A leucine on an exposed strand, beside a loop crowded with aspartates, marks this site on a GLPGLI family protein from Flavobacterium. The binder is a helical minibinder of 88 residues. Every structure and binding effect here is inferred by computation, and none has been observed.

Target sequence: MNFKSILFLSLSFASQIGFAQTVNYESNNRRVESNIVTYDTKPQGSQYIDETFLPGSYQNNSQIILLRYNAFTDQIEFKDSDDATKNLIPNKGVPIVTTSKKNTYVYEDYTTQKEGNKTGYLNLISENGQVKIYSRTKVFLKEAVAASSGYQTAKPAMYKKAATEYYIKVKEQPIVFIPSNKKELYKLFPGKEKEVTEYIKSNKISLDKEEDLKSLGSFLNTIL

Starting binder: DEEALERQIARIVEKQVRELQAGGPVAEEKLAEFLLLAIRQAAAARNRLENEGGSLSPAEIARLQRKFRFYERLRQMIREILARHAAQ

Predicted complex (target, then binder):
């Protein structure tokens, strides 16, 4: 394909975008542009699980943007037609899918293990009819540690990746943390405890491994 | 020169499009890199035209307009290709 073919395709594409009635991406950078983080003590590490901008879109939108998830601020950062990085205004319940399908972000209400209810981005890792499994990996700021007397070295503030959490949605029920205790997990499936117990035992499912939870989500859909 | 570089970029993008269609796992990431390049180059050209246009010669204005058109079309084409691929 030569350069003239590329130019012709671009013109055709512009016409089709007009017909697709694409939803414009919204941003509000005022909160992001504040200097909330003190710059007197610059932390080490990264706010991102993956710093790379990846192409993606809302599932109901054909317009591709470059996006990445900020795991410290719980925001999707994006670029569309200029080089400025913007924060996406959340659109609850509408998935944002990378073209590689590496990530599917959904802004949802969910119930944590110990911190109560939250609203934020979850990464949809498995969808089987009425059962959805999500993951959440936060980045938190570990405060600087001053040098004490003796042999301890001062440690700067650091962004740290927390352990990955997993969440489940069954039908129209709330999204809840997947407990690591199997007995507590069985309570999420009243009337199906025996079937869930047998599947977990027979397949040696680990409730802290993503691939095992994907298998569990598929199985749960066959019995719910 | 810029036009030679642009022809080289078009050939590389064309290769990555063929590799994407053949199921190559790296082609999508390479196309994303060229998409970011196209965004940056089109924005830079637009910025110069908007902020410096009164002080640029007609030849320089024409050069920046051609550069903008090339990278803007490249940006739109890569977006369309990635959208079609994702829909499969």
């Amino acid at each position: 394909m030569n350069f003239k073919s590329i130019l012709f395709l671009s013109l055709s594409f512009a016409s089709q975008i007009g017909f697709a009635q694409t939803v414009n991406y919204e941003s509000n950078n005022r909160r992001v542009e504040s200097n909330i983080v003190t710059y007197d003590t610059k932390p080490q590490g990264s706010q991102y699980i993956d710093e790379t901008f990846l192409p993606g879109s809302y599932q109901n939108n054909s317009q591709i943007i470059l996006l990445r998830y900020n795991a410290f601020t719980d925001q999707i950062e994006f670029k569309d037609s200029d080089d400025a990085t913007k924060n996406l205004i959340p659109n609850k319940g509408v998935p944002i899918v990378t073209t590689s399908k590496k990530n599917t972000y959904v802004y949802e209400d969910y119930t944590t293990q110990k911190e109560g209810n939250k609203t934020g981005y979850l990464n949809l890792i498995s969808e089987n009819g009425q059962v959805k499994i999500y993951s959440r990996t936060k980045v938190f700021l570990k405060e600087a540690v001053a040098a004490s007397s003796g042999y301890q070295t001062a440690k700067p503030a650091m962004y740290k990746k927390a352990a990955t959490e997993y969440y489940i949605k069954v039908k129209e029920q709330p999204i809840v943390f997947i407990p690591s205790n199997k007995k507590e997990l069985y309570k999420l499936f009243p009337g199906k405890e025996k079937e869930v117990t047998e599947y977990i035992k027979s397949n040696k499912i680990s409730l802290d491994k993503e691939e095992d939870l994907k298998s569990l989500g598929s199985f749960l859909n066959t019995i719910l | 020169d810029e036009e030679a570089l642009e022809r080289q970029i078009a050939r590389i993008v064309e290769k990555q499009v063929r590799e994407l269609q053949a199921g190559g796992p790296v082609a999508e990431e390479k196309l994303a890199e060229f998409l970011l390049l196209a965004i940056r180059q089109a924005a830079a050209a637009r910025n110069r035209l908007e902020n410096e246009g009164g002080s640029l010669s007609p030849a320089e204005i024409a050069r920046l307009q051609r550069k903008f058109r090339f990278y803007e079309r490249l940006r739109q084409m890569i977006r369309e290709i990635l959208a079609r691929h994702a829909a499969q």

That leucine is target L66, and the binder's second helix lays L35, L36 and I39 against it. Binder R40 forms a salt bridge with target D83, while the third helix reaches target I64 and P55. This design is our first baseline.

The first round is K30H+R79Q. Binder K30 has no lasting contact, and R79 rests against target I64. When these mutations are applied, binding should persist about unchanged, so the baseline stays. The binder resettles, with H30 meeting target F3 and Q79 hydrogen-bonding to the I64 backbone, apparently without net benefit.

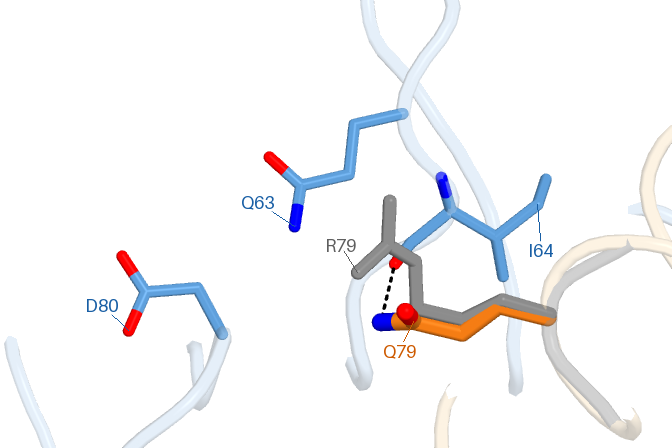
R79Q near target Q63, I64 and D80, with the old side chain gray, the new one orange and target residues blue. Dashes in these pictures mark polar contacts in a single prediction; only those that persist from model to model count as bonds in the text.

In R46S+M77S, binder R46 grazes target S81 and M77 lies against target I6. The pair seems to hurt predicted binding and is dropped. No reliable placement emerges, so either shortened side chain could be responsible.

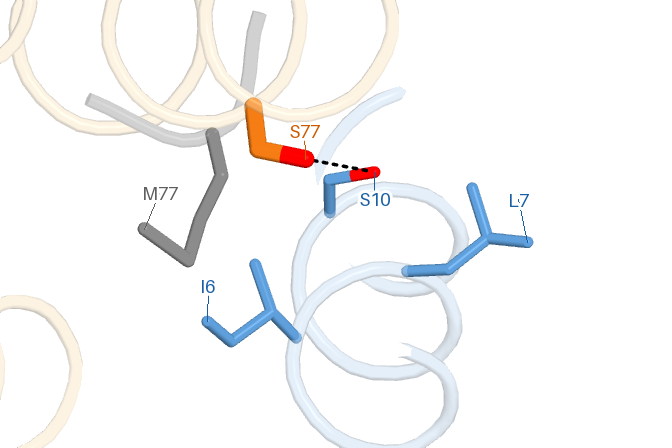
M77S with target I6, L7 and S10.

Next is E14V+R84K, where binder E14 only brushes target N2 and R84 has no regular partner. The change seems to do nothing to predicted affinity and is not kept. The binder moves, but neither new residue engages the target.

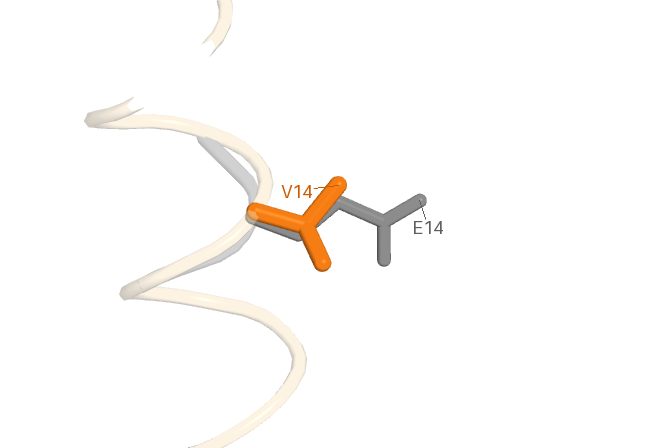
E14V, with no target residue close enough to draw.

F70W+E80A alters two third-helix residues that make no consistent contact. Predicted binding stays put, as does the baseline. Neither replacement finds a partner, although binder M77 picks up target L7 as the complex rearranges.

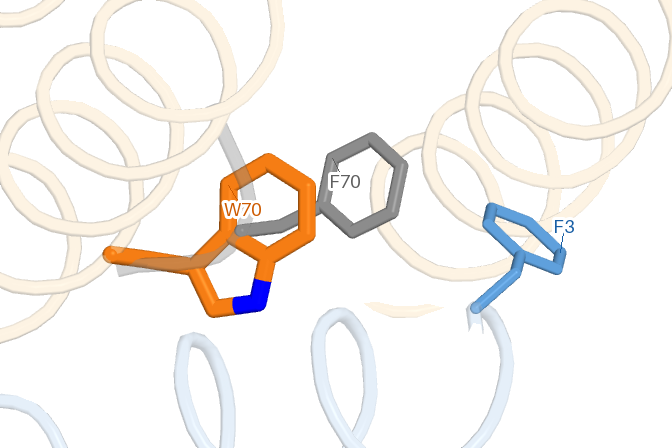
F70W with target F3.

R46M+Q88M replaces the arginine skimming target S81 and the binder's unengaged last residue. Checked in silico, it looks like a large downgrade and is discarded. The binder has no convincing docked position. Losing R46 is common to this round and the second, which makes it a suspect.

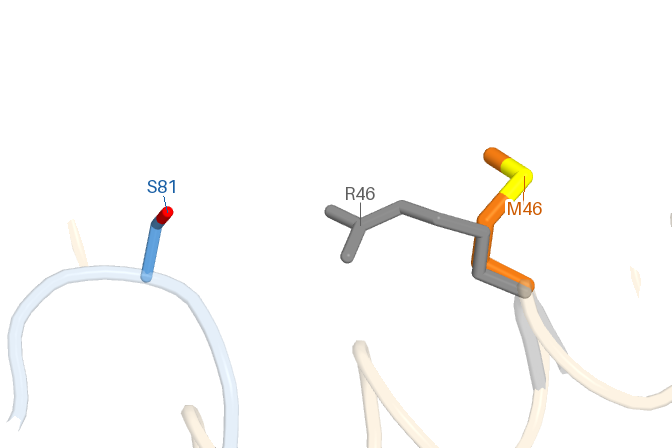
R46M near target S81, laid onto the baseline's pose.

E28N+R79Q revisits the arginine on target I64 and shortens binder E28, which hydrogen-bonds to target T99 and the S100 backbone. With both applied, binding should weaken, so the baseline holds. Q79 behaves as before, while N28 keeps the T99 bond but loses the backbone one. Since R79Q was tolerated earlier, N28 is the likelier cause.

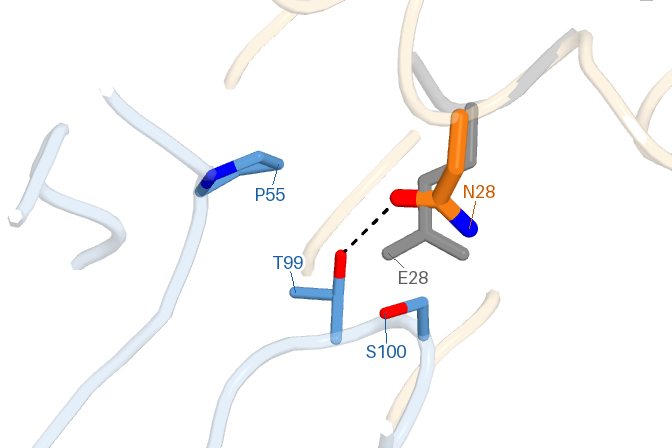
E28N with target P55, T99 and S100.

L36Y+Q88F puts aromatics in place of binder L36, which sits against target L66 and K79, and the free terminal glutamine. This seems to hurt predicted binding badly and is set aside. No dependable complex results. Tyrosine may crowd the central patch, though both replacements of Q88 have also accompanied large losses.

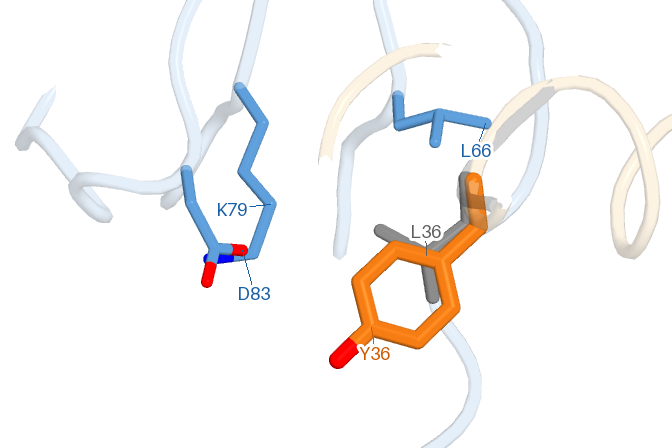
L36Y with target L66, K79 and D83, laid onto the baseline's pose.

E29D+E80A changes two binder glutamates, neither in sustained contact. The change seems to help predicted binding and becomes the baseline. In a shifted arrangement A80 meets target F13, while D29 stays unengaged. Alanine plausibly suits an aromatic neighbor better than a carboxylate does, but E80A brought neither contact nor gain alongside F70W, so the credit is uncertain.

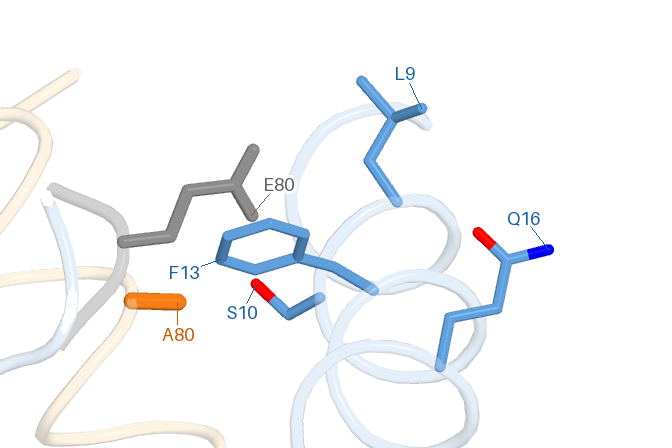
E80A with target L9, S10, F13 and Q16.

In Q21R+R73Q, binder Q21 has no partner and R73 now grazes target L11. Predicted binding goes up, and both mutations are carried forward. R21 remains free and Q73 merely brushes target L7. Elsewhere, binder I39 gains contact with target D80 and R75 hydrogen-bonds to its backbone, so the benefit may be indirect.

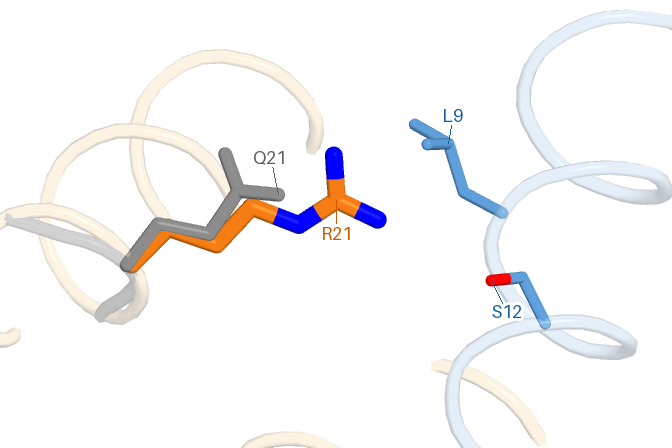
Q21R with target L9 and S12.

R11Q+A32V alters the unengaged binder R11 and the alanine against target P55. Computationally it looks like a downgrade and is not adopted. Q11 stays free and V32 reaches target L66 as well as P55, but binder E28 loses its bond to the S100 backbone and L36 leaves target K79. The branched side chain probably nudges its neighbors out of place.

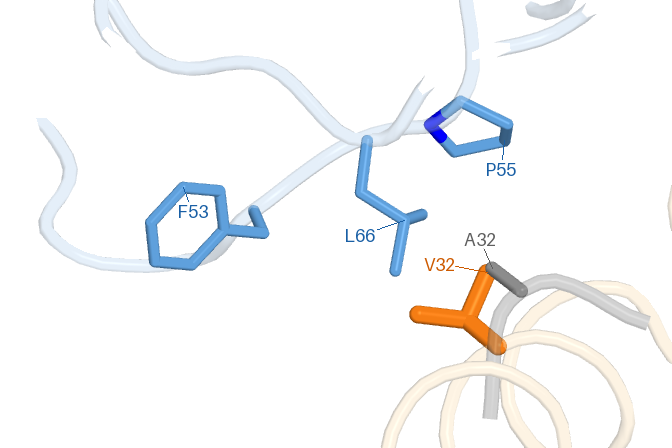
A32V with target F53, P55 and L66.

With R7N+E14M, both original residues lightly touch target M1, and E14 also L9. Binding should persist at about the same level, leaving the baseline in place. N7 loses contact, M14 settles against target L9 and binder A80 gains target F19. Meanwhile binder I39 releases target D80 and L82 releases I64, perhaps cancelling the gains.

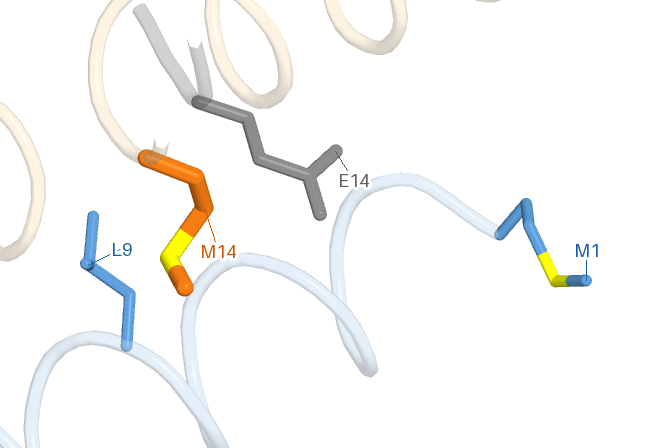
E14M with target M1 and L9.

A10L+R46Y replaces binder A10, lying against target I6, and R46, at the edge of target S81 and D82. The pair seems to hurt predicted binding severely and is dropped. L10 finds no partner and Y46 meets target L11. As the binder moves, I39 trades target L66, D80 and D82 for D83, suggesting that the central packing has slipped.

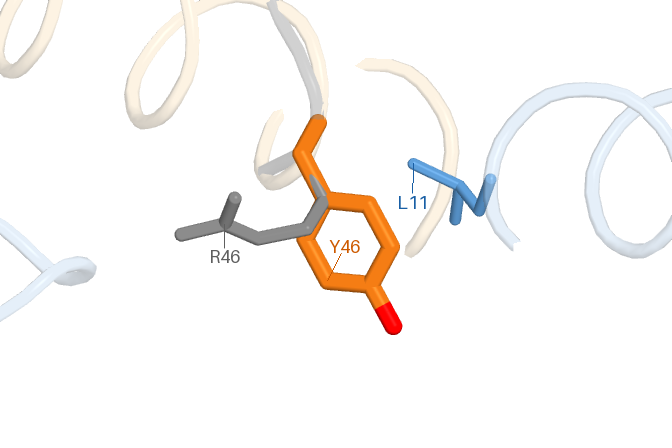
R46Y with target L11.

A10V+A43Q enlarges the binder alanines touching target I6 and D82, respectively. The change seems to hurt in the prediction, so the baseline stands. V10 keeps I6, and Q43 keeps D82 while adding a hydrogen bond to the target D83 backbone. However, binder I39 loses target L66 and D80, and R75 loses its D80 backbone bond. Extra bulk at either position may disturb the fit.

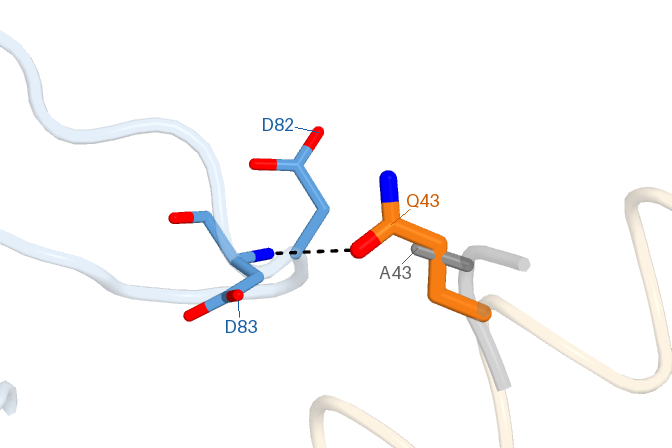
A43Q with target D82 and D83.

A43S+R79K changes that alanine on target D82 and binder R79, which now contacts target Q63 and I64 and bonds to the I64 backbone. Predicted binding goes up sharply, giving a new baseline. S43 only skims target D82 and D83. Binder K79 keeps I64 and forms a salt bridge with target D80, as does R75 in the adjusted complex. This charge pairing is the likely reason, though neither mutation is tested alone.

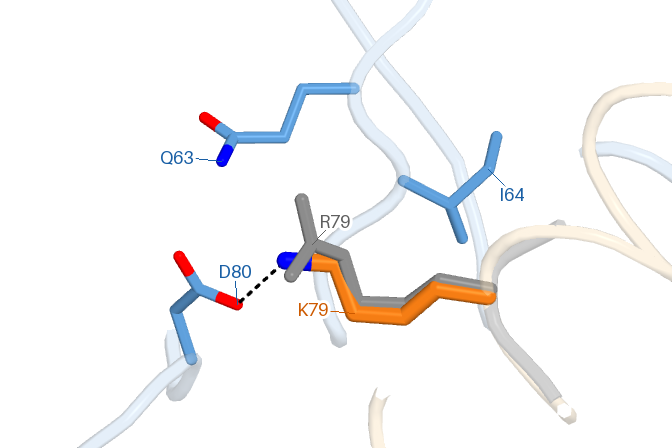
R79K with target Q63, I64 and D80.

E28V+M77S removes the glutamate bonded to target T99 and S100 and the methionine now covering target M1, F3 and I6. In silico it looks like a wash and is not kept. The binder shifts, with V28 resting against T99 and S77 just reaching I6. The contacts do not explain this tolerance, but it suggests that neither original side chain is essential here.

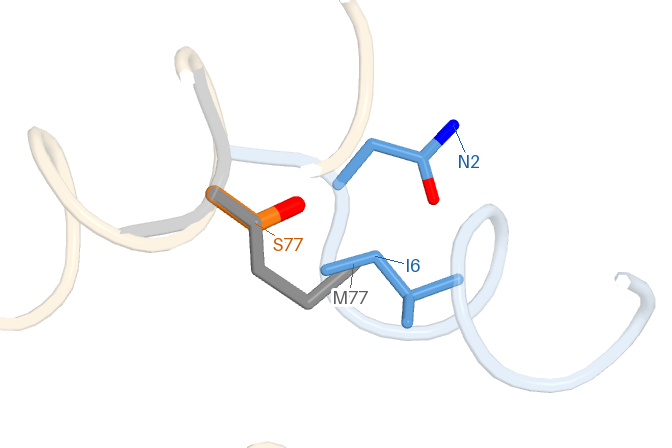
M77S with target N2 and I6.

The best design carries Q21R+E29D+A43S+R73Q+R79K+E80A. It is predicted to bind far better than the start, with a confidently modelled interface.

Final binder: DEEALERQIARIVEKQVRELRAGGPVAEDKLAEFLLLAIRQASAARNRLENEGGSLSPAEIARLQRKFRFYEQLRQMIKAILARHAAQ

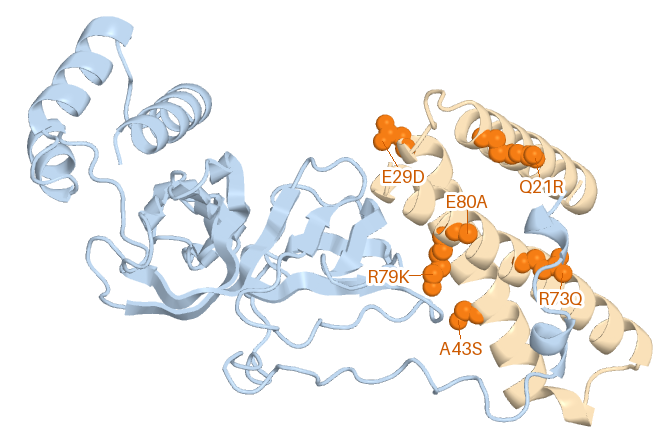
The final complex, with the target pale blue, the binder pale orange and side chains differing from the start as orange spheres.

The predictions favor aliphatic side chains at binder L35, L36 and I39 over target L66, with A32, L82 and A83 covering target P55 and I64. The acidic loop favors positive partners: binder R75 and K79 for target D80, and R40 for target D83. Binder R46, which ends up hydrogen-bonded to the target S81 backbone, is worth retaining, since every pair replacing it fares worse. Binder positions 28 and 77 look more negotiable, although asparagine at 28 is doubtful.

As far as paired mutations can tell, the predictions favor keeping binder positions 10, 32 and 43 small and avoiding tyrosine at 36. Above all, they disfavor new contacts that come at the cost of binder I39's hold on target L66.